Student: The target is TssJ, a type VI secretion system lipoprotein from Piscirickettsia salmonis, or possibly one domain of it.

Target sequence: MHLNVSATDHLNPDINRHPSPVVMYLYTMKQRELFDLANFKSLTNPSKTLDDSLVKSYIFEIYPGQAKALSLPLTKTENYIGIFAAYRKLPSENWKKVIDISTHPSSVTLTIKLDSNTMHINQ

Starting minibinder, 67 residues: MNEFEKQLRLLGRVFFSPEEFEKMKEIIDKLKFSEKDGEEFLSELIDAYEEGGNLEKFIVLLEKEAQ

Computed backbone of the complex, before any changes:
């Protein structure tokens, strides 16, 4: 799997409008249902919250204006990718995303854009 | 370092001002976190964050544990 991650220069501003980093979480999973039901707090303990559905967990610190390309290994047991980002203020809706990769053979490419307060993912 | 302590440090940088983060970091550097302690402090940080960012209560909790 290939990830193209980019963040705005105005990422995650504080009360004085200074940009700050974000923590991006990426989980590979056999099944999505426990992730869909989970809240942010429970997902900081993915082994407990996702139980046998969890395959791999990744945590990235993303800085303002950063761009990076990553290659992450996938196995046949990984059917879903769960992605969310910890901003200073978590959005009430659409704060986490699930990507179904069960029909993608060997080459999955995700474009992740971190805006000031929201994360966007395109395939 | 255990995964909960790593998250505590990462999220601290996201949630706190630079001054608050340095204070938190100094206290955490003095603590020897078990996995259970790291999980508990991470839970407390997230609770404080969700309660409207009452981060002073979290710092006071950390200071008491460092004594």
């Amino acid at each position: 799997m290939h990830l193209n991650v980019s963040a705005t220069d105005h990422l995650n501003p504080d009360i004085n409008r200074h940009p700050s980093p974000v923590v991006m979480y990426l989980y590979t999973m056999k099944q999505r249902e426990l992730f869909d039901l989970a809240n942010f707090k429970s997902l900081t303990n993915p082994s407990k919250t996702l139980d046998d559905s969890l395959v791999k967990s990744y945590i990235f610190e993303i800085y303002p204006g950063q761009a990076k390309a990553l290659s992450l290994p996938l196995t046949k047991t990984e059917n879903y990718i769960g992605i969310f980002a910890a901003y200073r203020k978590l959005p009430s809706e659409n704060w986490k995303k699930v990507i179904d990769i069960s029909t993608h053979p060997s080459s999955v490419t995700l474009t992740i854009k971190l805006d000031s307060n929201t994360m966007h993912i395109n395939q | 370092m255990n995964e909960f302590e790593k998250q505590l440090r990462l999220l601290g940088r996201v949630f706190f001002s630079p001054e608050e983060f340095e204070k938190m970091k100094e206290i955490i550097d003095k603590l020897k976190f078990s996995e259970k302690d790291g999980e508990e402090f991470l839970s407390e940080l997230i609770d404080a964050y969700e309660e409207g960012g009452n981060l002073e209560k979290f710092i006071v909790l950390l200071e008491k544990e460092a004594q």

Where does the binder sit?

Tutor: Its first helix lies across target V23, Y25, I59 and E61, reaching the loop at A86 to R88. Its third helix meets target F40, K41, T44 and N45. All structures and binding outcomes here are computed, not measured. Each design edits the template, meaning the best binder so far.

Student: The first has V14I and D47T. Binder V14 packs on target V22 and Y87, and D47 forms a salt bridge with target K41. Predicted gain, loss, or wash?

Tutor: Loss. I14 shifts onto target P21 and V23, T47 offers K41 only a hydrogen bond, and binder F15 loses its backbone hydrogen bond to target R88. Extra bulk or the missing charge could be responsible.

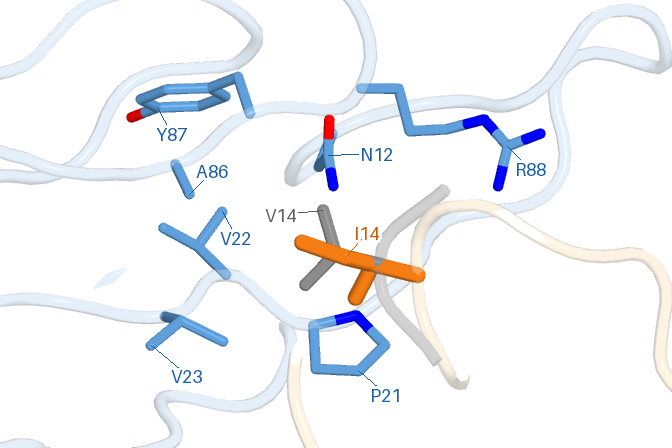
V14I near target P21, V23 and Y87, with the old side chain gray, the new orange and target residues blue. The close-ups each come from a single predicted structure, whose polar contacts are dashed; the description keeps to bonds found in a majority of the models.

Student: Next come F4M, F15L and E39W. F4 and E39 contact target N45, and F15's backbone bonds to target R88. Is this predicted to be a poorer binder than the template?

Tutor: Yes, far poorer. W39 rests on N45 without the hydrogen bond, while M4 and L15 only graze the target. Binder R13 and V14 also lose packing, suggesting that the first helix loosens.

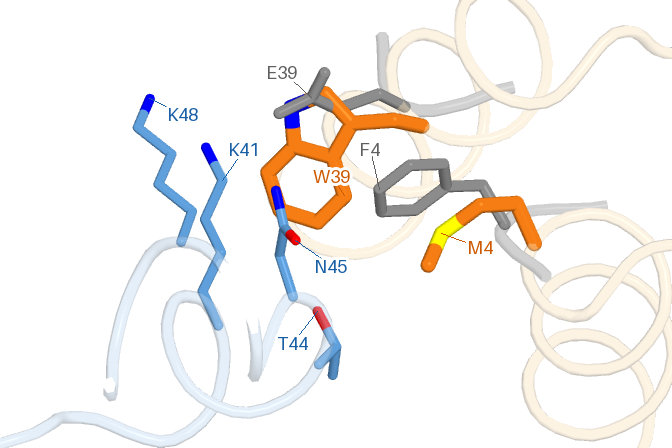
E39W and F4M near target T44 and N45.

Student: Take L10M, L11V and E39Q. The leucines pack on target E61 and V23 respectively, and E39 hydrogen-bonds to N45. Does the modelled binder hold on as well?

Tutor: No, less well. M10 adds target I59, but V11 hardly reaches V23 and Q39 only brushes N45. The shorter valine may leave a hydrophobic gap.

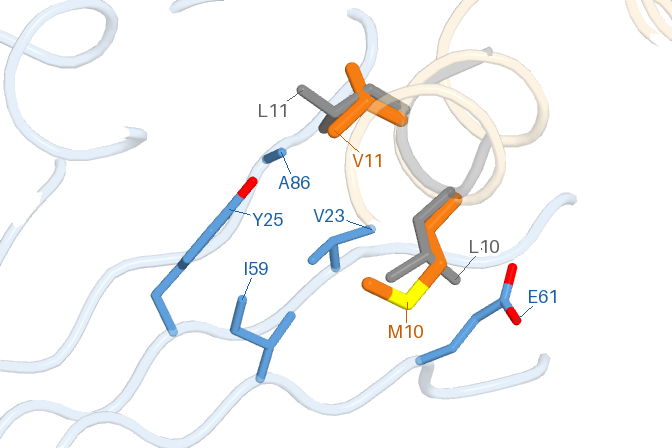
L10M and L11V near target V23, I59 and E61.

Student: With F4T, E39N and Y49E, both partners of target N45 change, as does a tyrosine that packs on target R88 and bonds to the R88 and K89 backbone. Would predicted binding be weaker?

Tutor: Yes, much weaker. T4 has no lasting contact, N39 skims N45, and E49 skims R88. Both ends of the interface thin out, so blame is hard to assign.

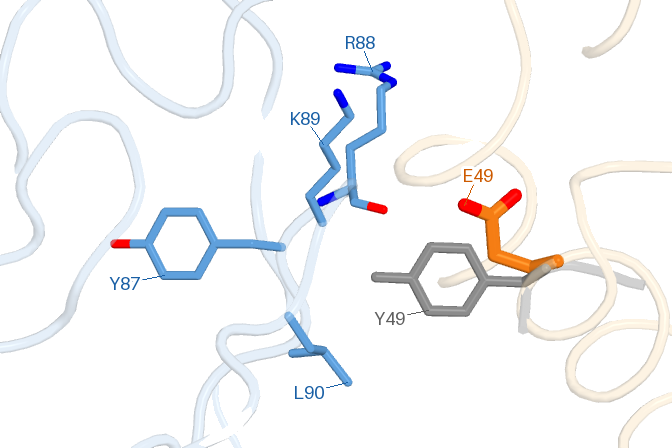
Y49E near target R88 and K89.

Student: Now Q7F and Y49W. Q7 hydrogen-bonds to target Y25 and the T44 backbone and packs on I59; Y49 lies against target R88. Computed gain, loss, or wash?

Tutor: A large loss, with no reliable bound arrangement. Phenylalanine cannot make glutamine's hydrogen bonds, a plausible cause, though the bigger ring at 49 may contribute.

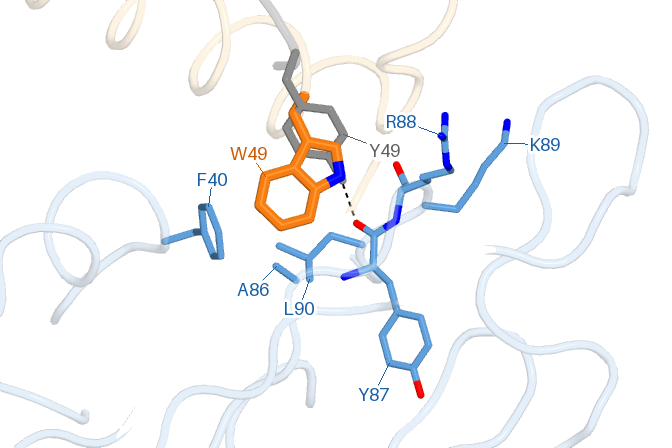
Y49W near target Y87, R88 and K89.

Student: What about F4L, L42H, I46L and Y49D? F4 meets target N45, L42 grazes T44, I46 packs on F40, K41 and T44, and Y49 meets R88. A poorer binder in the prediction?

Tutor: Yes, far poorer, and its placement is uncertain. Even isoleucine to leucine moves a branch point, which could spoil the packing, but four edits obscure the cause.

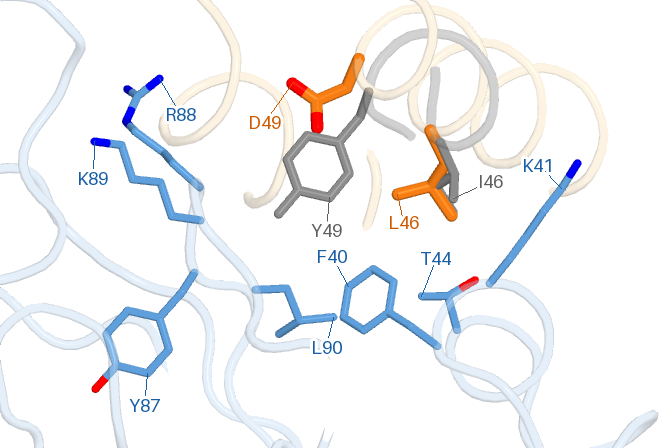
I46L and Y49D near target F40, K41 and R88.

Student: F4T, Q7T and I46N replace the binder's contacts around target N45, Y25 and F40. Is it expected to hold on as well?

Tutor: No, far less well; no convincing complex emerges. Threonine is probably too short for Q7's bonds, and asparagine puts a polar amide against a hydrophobic patch.

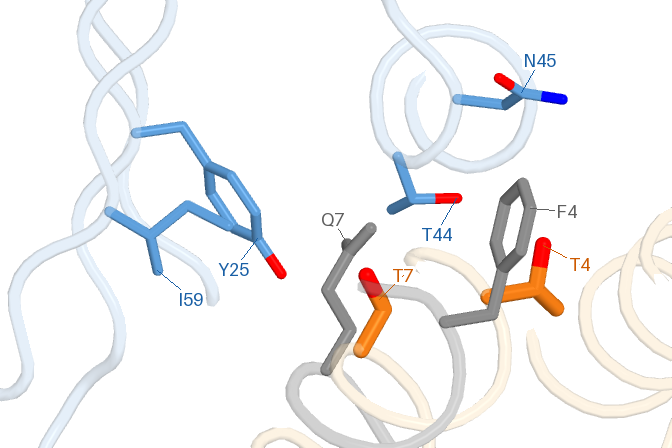
Q7T and F4T near target Y25, T44 and N45.

Student: In F16E and L42A, the old residues only brush target R88 and T44. Would this bind less well in the model?

Tutor: Yes, much less well, without a dependable pose. Those faint contacts don't explain it. Perhaps the hydrophobic side chains support the binder's own fold.

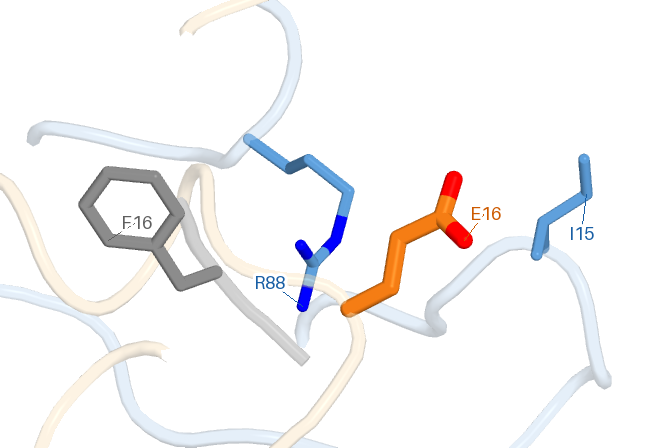
F16E near target I15 and R88, with the variant laid onto the template's pose.

Student: Then Q7E, L42K and D47N. Q7 links target Y25 and T44, L42 grazes T44, and D47 pairs with K41. Predicted gain, loss, or wash?

Tutor: A large loss. E7 keeps Y25 but lacks the amide hydrogen to donate to T44's backbone. K42 bonds there instead, N47 trades the salt bridge for a hydrogen bond, and binder F4 leaves target N45. The replacement bonds apparently don't compensate.

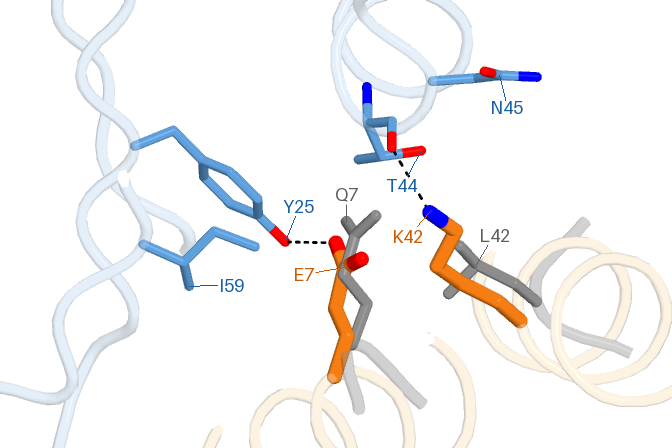
Q7E and L42K near target Y25 and T44.

Student: Consider L10F, V14A and D37L. L10 packs on target E61, V14 on V22 and Y87, and D37 has no steady partner. Is the modelled binder poorer?

Tutor: No, it is better, and becomes the template with all three edits. F10 spans target V23, I59 and E61. A14 bonds through its backbone to target N12 and R88, and binder F15 gains target F40 and A86. L37 stays off the target. A broad ring beside a small alanine may seat the helix better.

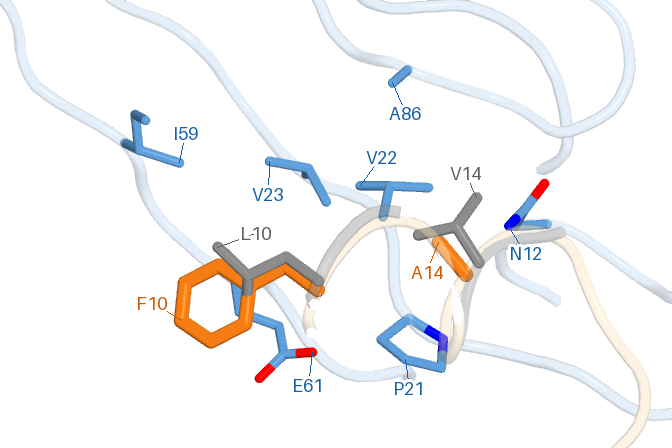
V14A and L10F near target N12, V23, I59 and E61.

Student: On that template come K6L, R13Y, A14D and F16E. K6 grazes target I59, R13 forms a salt bridge with E61, and the backbones of A14 and F16 bond to R88. Does the predicted hold last?

Tutor: No, it is far weaker, with no trustworthy placement. Tyrosine gives up the charge pair, and aspartate may be hard to bury at 14. F16E also accompanied an earlier large loss.

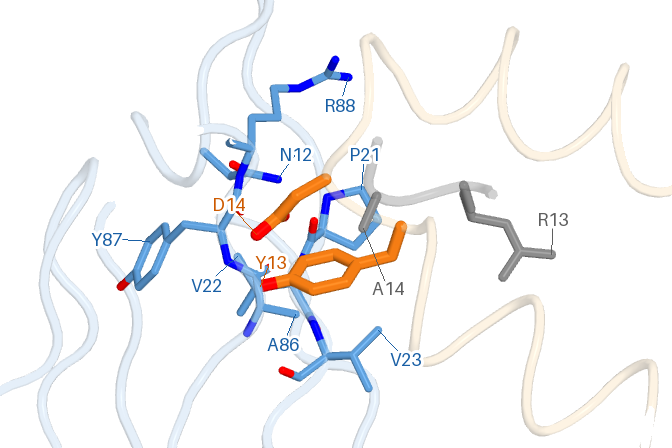
R13Y and A14D near target P21, V23 and R88, overlaid on the template's pose.

Student: F4Y and E39M change the ring packing on target N45 and the acid bonded to it. Would computed binding be weaker?

Tutor: No, about the same, so the template stays. Y4 keeps the packing and adds a hydrogen bond to N45, perhaps replacing the one M39 cannot make. Binder F15 loses target F40.

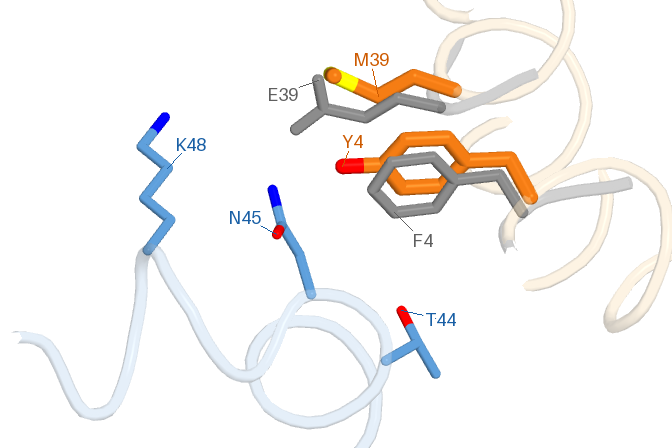
F4Y and E39M near target T44 and N45.

Student: Next are F15L, F16W, E39D and I46M. F15 packs on target F40, A86 and R88, F16's backbone bonds to R88, E39 to N45, and I46 packs around F40. Modelled gain, loss, or wash?

Tutor: A large loss, leaving the pose unresolved. Both residues covering F40 change shape, which may undo that packing, though no edit is isolated.

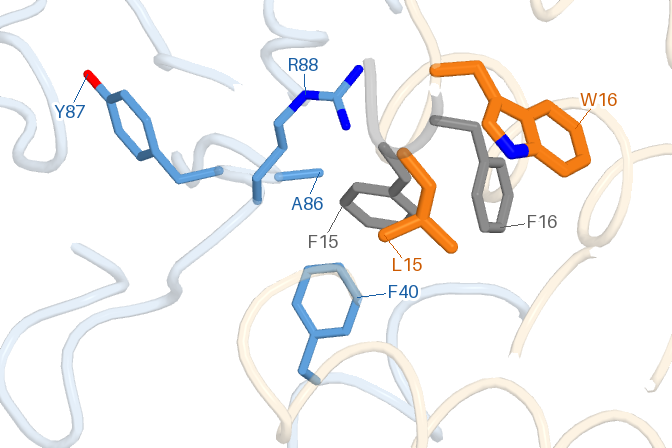
F15L and F16W near target F40, A86 and R88.

Student: How about I46V and Y49I? I46 covers target F40, K41 and T44, while Y49 packs on R88 and bonds to its backbone. Is a poorer binder predicted?

Tutor: No, a better one, and both edits enter the template. V46 retains F40 and K41, while I49 has no steady target contact. Binder F15 gains target Y87 but loses F40 and its bond to R88, and A14 loses target N12. The contacts don't explain the gain, but Y49's appear dispensable.

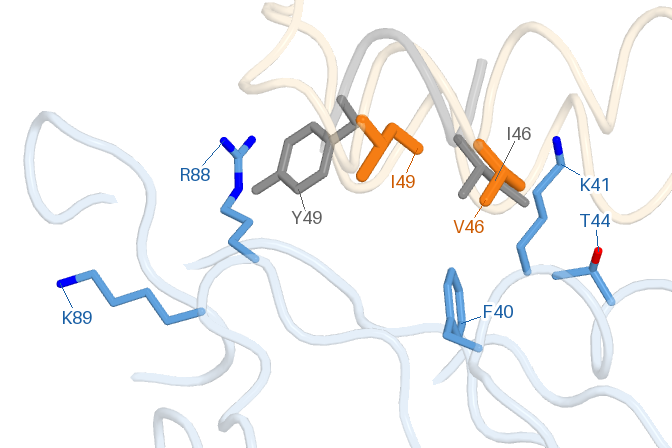
I46V and Y49I near target F40, K41 and R88.

Student: Now E3Q, K6I, F16M and F33V. E3 and K6 graze target I59, F16 now only brushes R88, and F33 has no steady partner. Does it hold on as well in the prediction?

Tutor: Yes, even better, so all four carry forward. Q3 lightly touches target T44, N45, P46 and I59, the others make no lasting contact, and binder R13 leaves target P21. The benefit may lie within the binder, since the interface gives no clear reason.

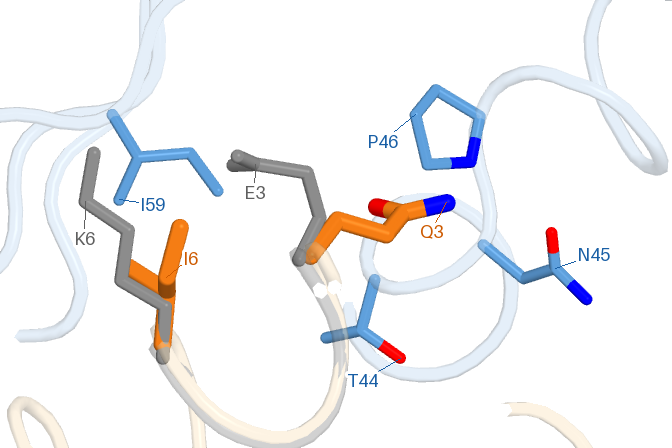
E3Q and K6I near target T44, P46 and I59.

Student: Take A14E, F15Q, V46N and E50D. A14's backbone bonds to target R88, F15 packs along A86 to R88, V46 packs on F40 and K41, and E50 grazes that pair. Would predicted binding be weaker?

Tutor: Yes, far weaker, with no credible pose. Three nonpolar interface residues turn polar or charged, and burying them probably costs too much lost hydration.

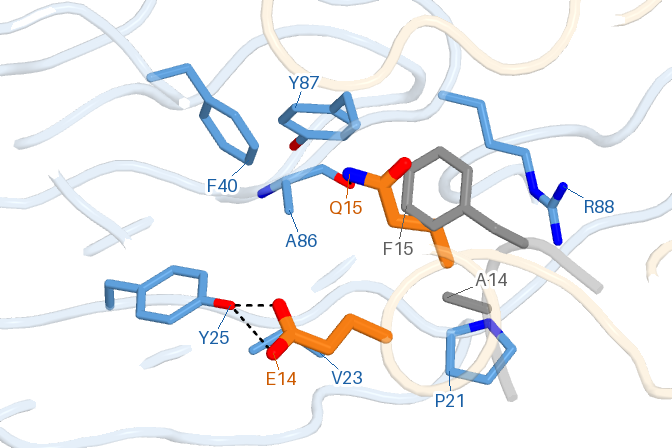
F15Q and A14E near target V23, A86, Y87 and R88.

Student: F4L and V46A shrink the residues on target N45 and on F40 and K41. Computed gain, loss, or wash?

Tutor: A large loss. A46 still meets F40 and K41, but L4 makes no steady contact and binder E39 loses its bond to N45. Binder Q3 gains target S57 and I59, and L42 gains T44, apparently too little to offset releasing N45.

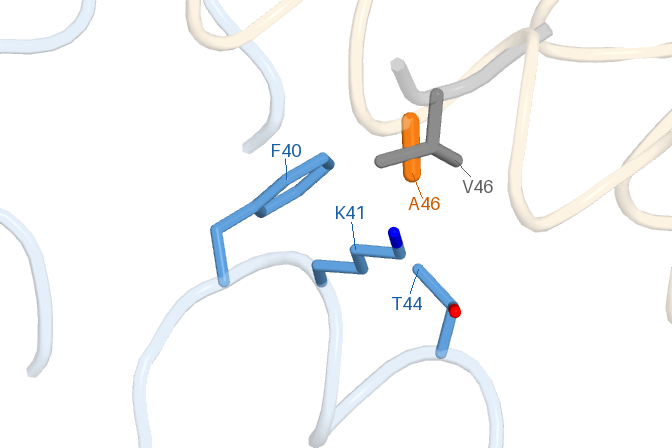
V46A near target F40, K41 and T44.

Student: Then R13N, A14G, D47N and E50I. R13 and D47 form salt bridges with target E61 and K41, A14 bonds to R88, and E50 grazes F40 and K41. A poorer binder, as modelled?

Tutor: Yes, far poorer, and it cannot be placed reliably. Both charge pairs are removed, and glycine may also destabilize the helix.

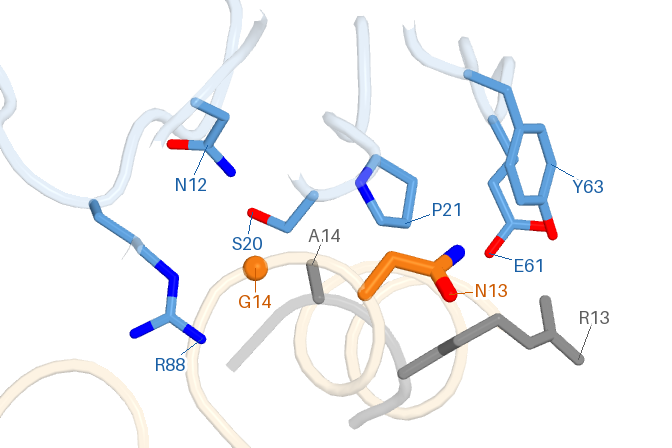
R13N and A14G near target P21, E61 and R88, overlaid on the template's pose.

Student: With F4I and Q7Y, the ring on target N45 and the amide linking Y25 and T44 change. Is it expected to hold on as well?

Tutor: No, far less well, with no settled pose. Tyrosine probably cannot copy glutamine's bonding geometry, and isoleucine lacks the broad face of the ring at 4.

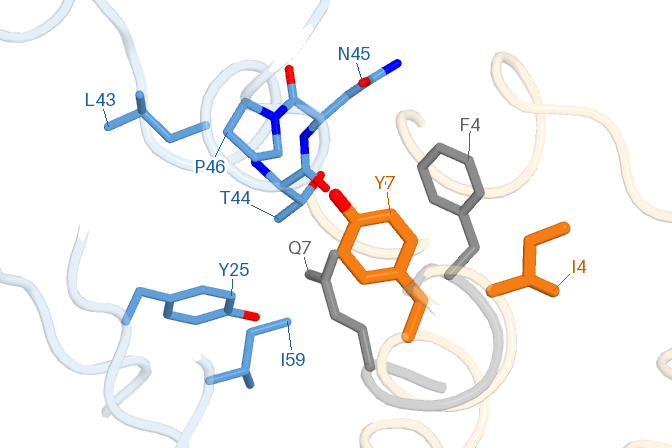
Q7Y and F4I near target Y25, T44 and N45, overlaid on the template's pose.

Student: Which design is best overall?

Tutor: The one carrying E3Q, K6I, L10F, V14A, F16M, F33V, D37L, I46V and Y49I. It has a confidently modelled interface and is predicted to bind far better than the start.

Final sequence: MNQFEIQLRFLGRAFMSPEEFEKMKEIIDKLKVSEKLGEEFLSELVDAIEEGGNLEKFIVLLEKEAQ

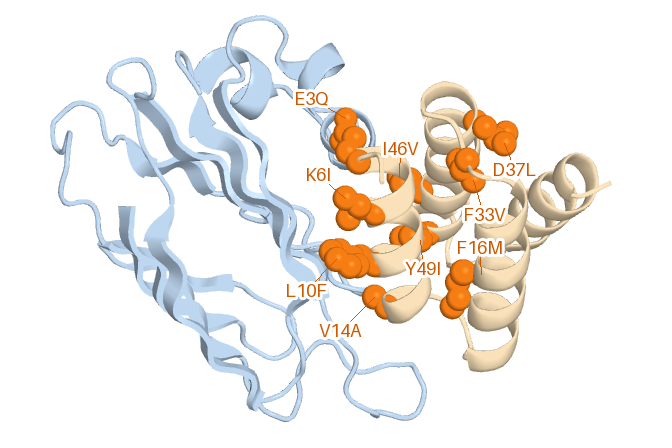
The final complex, with the target pale blue, the binder pale orange and side chains changed from the start as orange spheres.

Student: So what does this target want?

Tutor: Edits always come in groups, so each lesson is an inference. On the first helix, the predictions favor an aromatic ring at 4 against target N45, and glutamine at 7 bonding to Y25 and T44. They favor phenylalanine at 10 over target V23, I59 and E61, leucine at 11 on V23, arginine at 13 paired with E61, alanine at 14 beside R88, and phenylalanine at 15 along A86 to R88.

On the third helix, they favor valine or isoleucine at 46 against target F40 and K41, with binder S43 and D47 engaging K41. Binder E39 bonds to target N45, though methionine is tolerated there alongside Y4. Position 49 need not touch the target.

They disfavor replacing binder Q7 or F15, dropping the ring at 4, neutralizing either salt bridge, placing acids at 14 or 16, and making 46 polar.